Designing a minibinder against a GFA family protein

An arginine in a surface loop stands out at this site on a GFA family protein from Paracoccaceae, offering both a positive charge and a long side chain to lean on. The binder is a helical miniprotein of 79 residues. All structures and binding outcomes here are computed predictions, and none has been measured.

Target sequence: MRRTGGCLCRSVTYEVFRSGATFGACHCDTCRTWTGSVTLALTVEKDDLAVSGDSLKWFASSDRGARGFCELCGSGLFYRITAGVQAGQWHVGVGTLDSLDGLKLAREIFHDRTAGAYALAGDLKRMTAAEAQAHFATLG

Starting binder: GGQEEEIKEENLEEFFYSLAKNFAKALKYHGGDEEKAGETLMNMLEMILIQHDVTDEEAKKYAEEHPDLFREFLEKFMQ

Modelled complex:
């Protein structure tokens, strides 16, 4: 399904040509610090997203990923994997999509990093930090 | 009904497209080593199923009904 989105000021816009039907939540410390909240992200493959706008800037938050944001309004838009089998894969902030029609939350990772302070509703596939790290290690 | 079935069939087609794309990515990453690419794909499988809101049983049944689908998509990514 084709989707569109952008930052708060619209100087960065994007189009998603293809994605799955569900998105995930990440509770890790880096995601919580960068967004100020749990991160909700839609996985989009490298060639299935096009982005426009000169105000898009990147922060290399680790040797395996970078975060895309609008320098004019501060909106965090993307996490992009930069290493391994999934290099180039987009993780699009669900809050920056123009419409959520046809999407649902189906999974969460680093769930144990919430320390019980909050929870997401629904029957979600869950991984702890240890489980998520083990899983990512299998992907190079 | 009919809308739910159409959505599920679309999800299944998208699942096989994504499965083929990920196998092609794994082949490229492993320098053409099909055994290592297959192992990598199997490690992704549960996540891809969840991403497309389909079960393993649904995917197996759809593959039986559409036996060439995976190969046809894979050929696109190997071009």

That arginine is the target's Arg18. The binder's first helix lies along it and continues past the target's Glu45, Asp48 and Val85. Its second helix reaches the target's Thr22, Arg107 and Lys125. Each round makes one edit to the best design so far.

What does Asn11Tyr, in the binder's first helix, do? It scores above the starting design and is carried forward. Asparagine only grazes the target's Ala21, whereas the larger tyrosine rests against it. That added surface may explain the gain, although binder Lys25 stops leaning on target Gln86.

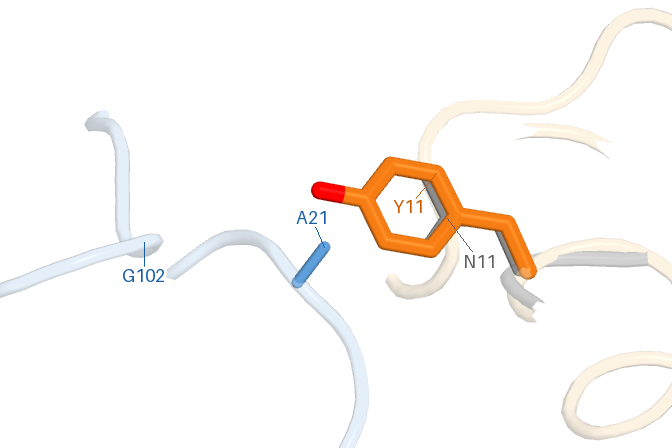
Asn11Tyr near the target's Ala21 and Gly102, with the old side chain in gray, the new one in orange and target residues in blue. Only one of the repeated predictions is pictured each time, with dashes for its possible hydrogen bonds; the discussion ignores those that don't recur across predictions.

How does Met47Pro fare in the second helix? Computed binding goes down sharply. Methionine lies against the target's Arg107, while proline merely brushes the target's His135. Proline also lacks the backbone NH that a helix needs for hydrogen bonding, so it probably distorts the helix as well.

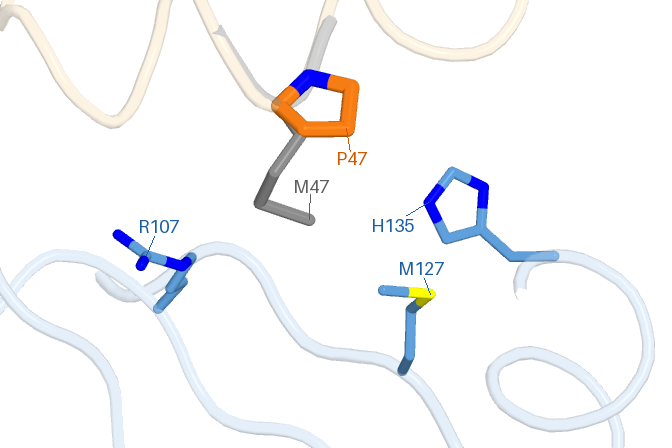
Met47Pro with the target's Arg107, Met127 and His135.

What about His52Lys, at the end of that helix? It scores far below the best design so far. Histidine sits against the target's Gly20, where the absence of a side chain lets a ring approach the backbone. With lysine there is no reliable predicted arrangement of the complex, so a flexible, charged chain seems a poor substitute.

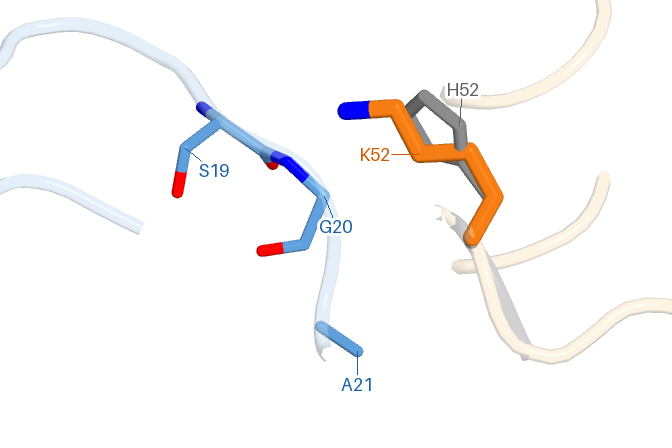
His52Lys laid onto the earlier design's pose, with the target's Ser19, Gly20 and Ala21.

Back in the first helix, what comes of Tyr11Leu? Computed binding goes down steeply. Leucine hardly reaches the target's Ala21, on which tyrosine rests. Yet the original asparagine hardly reaches it either, so the lost contact does not fully explain a drop this large.

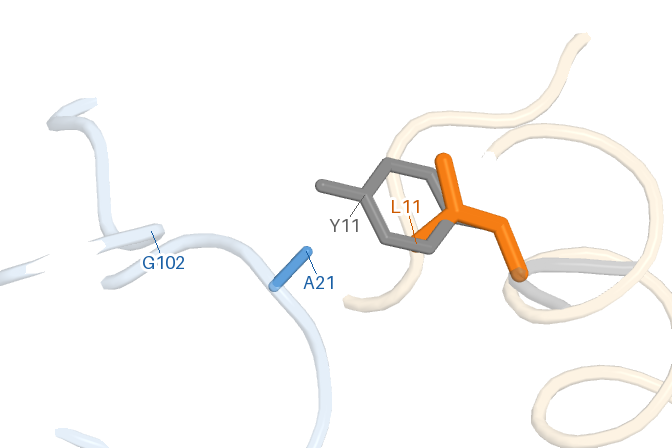
Tyr11Leu beside the target's Ala21 and Gly102.

Further along that helix, what is the effect of Asn22Trp? The variant scores far below the best design so far. Asparagine makes only glancing contact with the target's Glu45, and with tryptophan the binder has no dependable placement. The bulky double ring may not fit, even where the existing residue appears to do little.

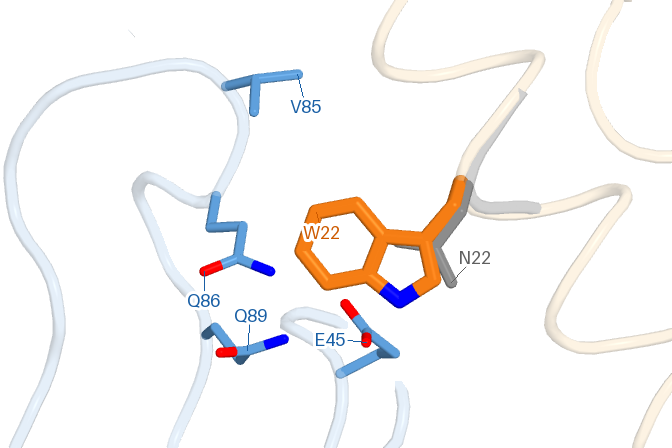
Asn22Trp laid onto the earlier design's pose, with the target's Glu45, Val85, Gln86 and Gln89.

One turn on, how does Ala26Met compare? Computed binding goes down by a wide margin. Both residues just skim the target's Val85, but binder Thr40 and Met44 now lose their hold on that valine. Thr40 meets target Leu139 instead, and binder Asn43 gains a hydrogen bond to the backbone of target Thr138. The longer side chain apparently pushes the second helix out of a better position.

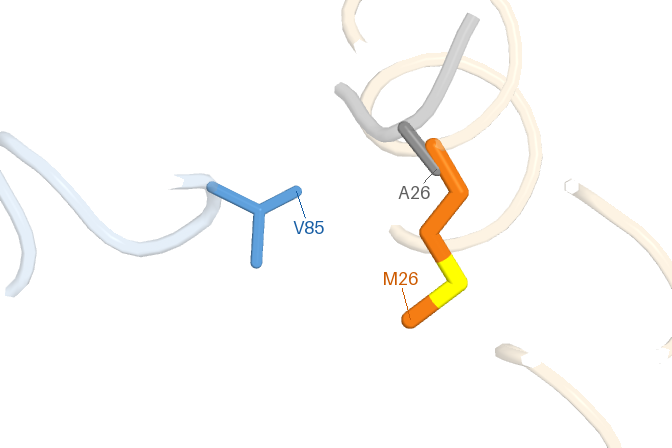
Ala26Met next to the target's Val85.

What happens with Phe73Tyr, in the binder's fourth helix? It scores above the best design so far and is kept. Neither ring makes lasting contact with the target, so the interface does not explain the gain. The added hydroxyl might affect the binder's own fold.

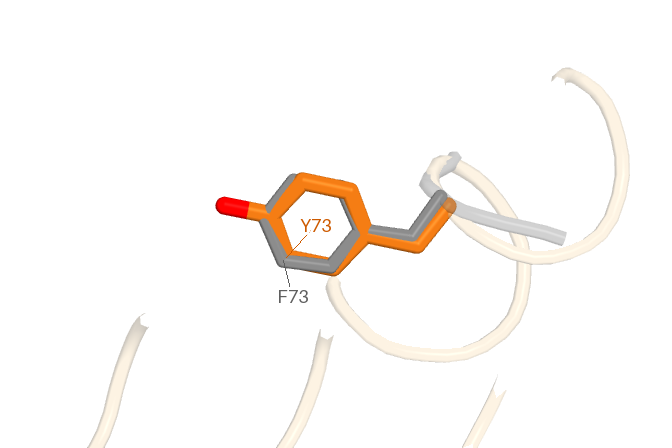
Phe73Tyr, with no target residue close enough to be drawn.

Where does Tyr17Val, in the first helix, leave the design? It scores far below its parent. Tyrosine lies against the target's Arg18, and aromatic rings make good partners for arginine's flat, charged end. Valine is short and less suited to a helix, and the complex can no longer be modelled with confidence.

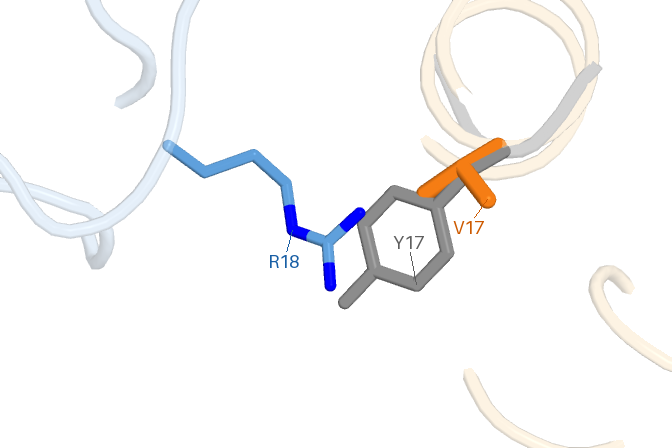
Tyr17Val laid onto the earlier design's pose, with the target's Arg18.

Returning to the end of the second helix, what does His52Leu bring? Computed binding again goes down sharply. Histidine's contact with the target's Gly20 gives way to an uncertain pose. Since both a charged and a hydrophobic replacement fare badly, histidine's flat, polar ring is probably what suits this loop.

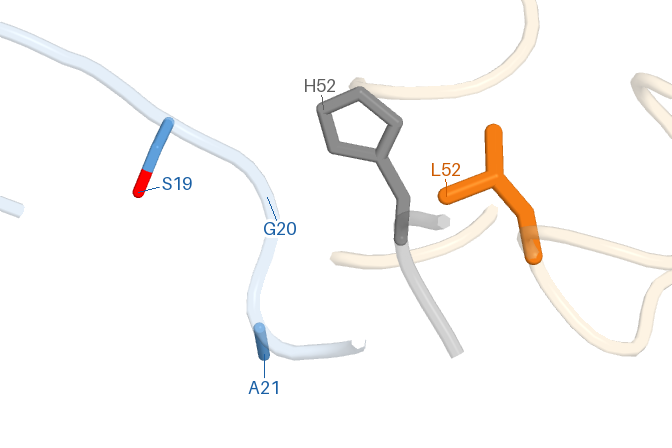
His52Leu with the target's Ser19, Gly20 and Ala21.

How does the charge reversal Lys21Asp play out in the first helix? It scores below the best design so far. Lysine lies along the target's Glu45 and forms a salt bridge, a pairing of opposite charges, with the target's Asp48. Aspartate puts a negative charge near both, which likely repels them. Binder Lys25 also loses its hydrogen bond to target Gln86, and binder Ile50 leaves target Ala106. A hydrogen bond gained from binder Asn43 to the target's Thr138 backbone does not compensate.

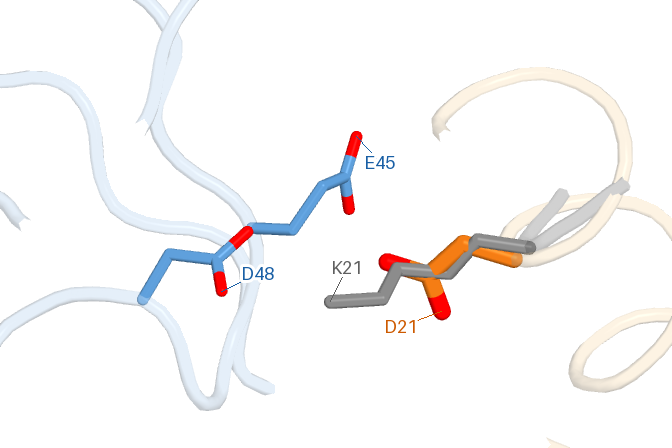
Lys21Asp facing the target's Glu45 and Asp48.

And what of Tyr17Glu? Computed binding goes down a long way. Glutamate could in principle pair with the target's Arg18, but the tyrosine's contact is gone and no trustworthy pose emerges. Together with the valine result, this suggests that the position needs a broad ring, for which opposite charge is no substitute.

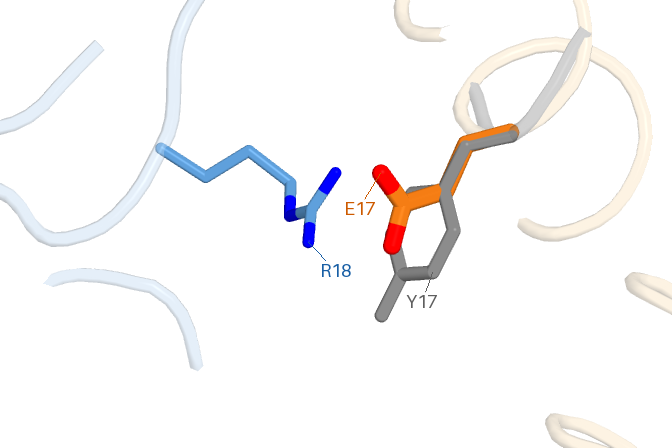
Tyr17Glu laid onto the earlier design's pose, with the target's Arg18.

One turn earlier in the helix, what does Glu14Asp change? Computed binding goes up, and the edit is carried forward. Like glutamate, aspartate leans on the target's Arg18 and forms a salt bridge with it, but it adds a hydrogen bond to the backbone of target Met1. Binder Tyr17 now touches and hydrogen bonds to target Asp48, while binder Lys25 settles against target Glu45 and gives up a hydrogen bond to target Gln86. The shorter side chain may let the whole helix seat better.

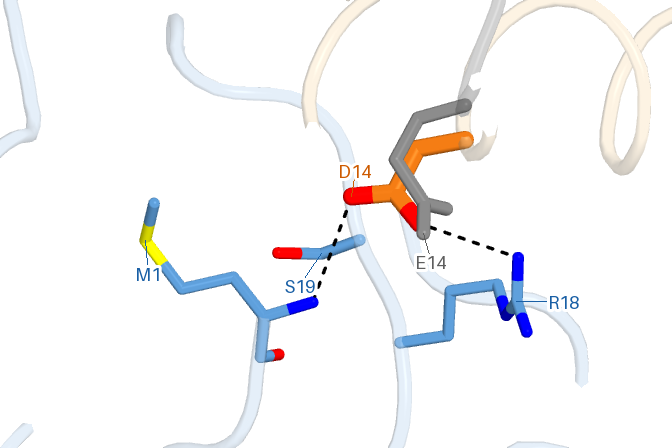
Glu14Asp with the target's Met1, Arg18 and Ser19.

What follows when Asp14Asn removes that charge? Computed binding stays about level, and aspartate remains. Asparagine still touches the target's Arg18, trading the salt bridge for a hydrogen bond, and loses the link to target Met1. The previous gain therefore probably owes more to a short polar side chain than to charge or the Met1 bond.

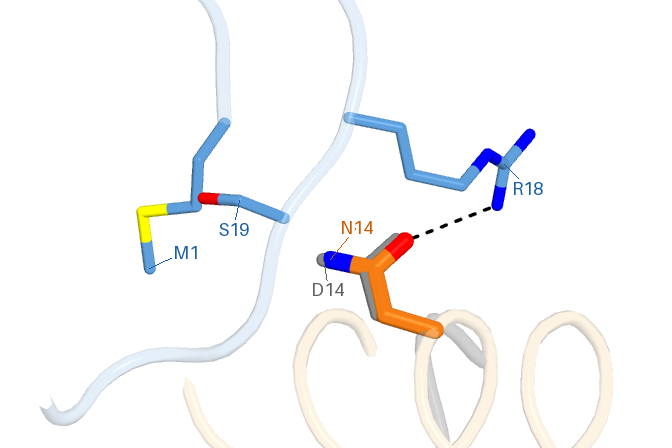
Asp14Asn with the target's Met1, Arg18 and Ser19.

In the second helix, how does Gln51Asp do? It scores about the same and is not adopted. Both residues make backbone hydrogen bonds with the target's Ala21 and Thr22. Aspartate adds a salt bridge to target Arg107, but binder Met47 shifts from that arginine to target Lys125. The two effects may cancel, or the shared backbone bonds may simply matter most.

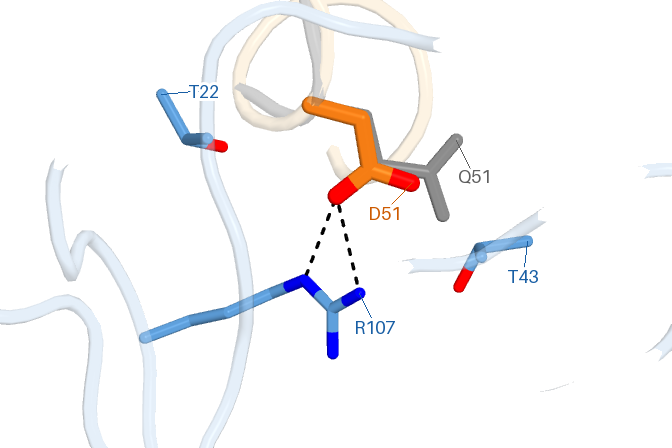
Gln51Asp with the target's Thr22, Thr43 and Arg107.

What does Tyr11Asn, restoring the original residue, do at this stage? Computed binding is essentially unchanged, and tyrosine stays. Tyrosine now rests on the target's Met1 and Ala21, whereas asparagine only grazes Ala21. Those contacts seem dispensable once binder Asp14 and Tyr73 are present, so the ring's earlier advantage is not a general one.

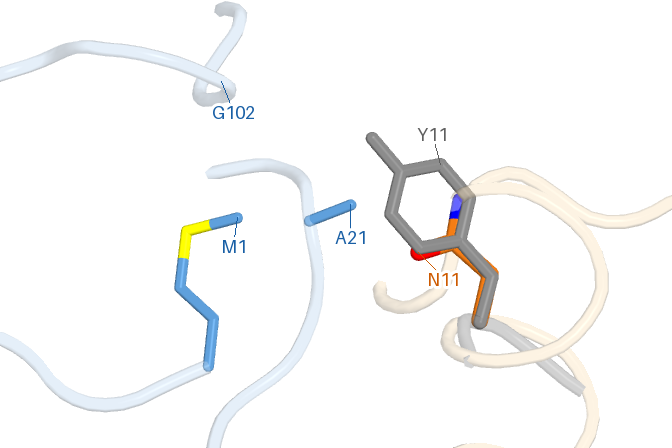
Tyr11Asn with the target's Met1, Ala21 and Gly102.

How does Ile50Leu, in the second helix, turn out? It scores on a par with the best design so far, which keeps isoleucine. Leucine preserves the backbone hydrogen bond to target Thr22 and the contact with target Lys125. It loses target Ala106, while binder Gln51 picks up target Thr43. Either hydrophobic shape appears to serve.

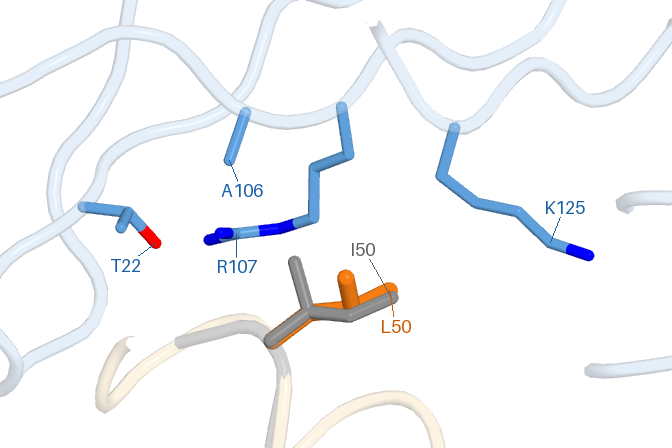
Ile50Leu with the target's Thr22, Ala106, Arg107 and Lys125.

The best design overall carries Asn11Tyr/Glu14Asp/Phe73Tyr. Its computed binding is far above that of the start, and its interface is predicted with confidence.

Final binder: GGQEEEIKEEYLEDFFYSLAKNFAKALKYHGGDEEKAGETLMNMLEMILIQHDVTDEEAKKYAEEHPDLFREYLEKFMQ

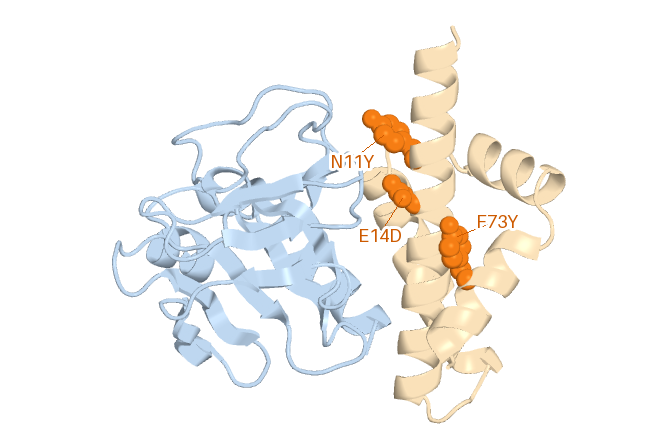
The whole final complex, with the target in pale blue, the binder in pale orange and the side chains that differ from the start as orange spheres.

So what does this target want? In the binder's first helix, the predictions favor a short polar residue at 14, aspartate or asparagine, and tyrosine at 17, both against the target's Arg18. They favor lysine at binder position 21, facing the target's acidic Glu45 and Asp48, with binder Lys25 alongside. Binder positions 22 and 26 do better small, the latter apparently letting binder Thr40 and Met44 rest on target Val85.

In the second helix, the predictions favor methionine at 47 against target Arg107, isoleucine or leucine at 50, and histidine at 52 against target Gly20. The backbone at binder positions 50 and 51 bonds to the target around Thr22, with glutamine or aspartate equally acceptable at 51. Elsewhere in the binder, tyrosine is preferred at 73 for unclear reasons, and tyrosine or asparagine serves at 11.

The binder edits predicted to weaken binding, and so to avoid, are leucine at 11, valine or glutamate at 17, an acid at 21, bulk at 22 or 26, proline at 47, and lysine or leucine at 52.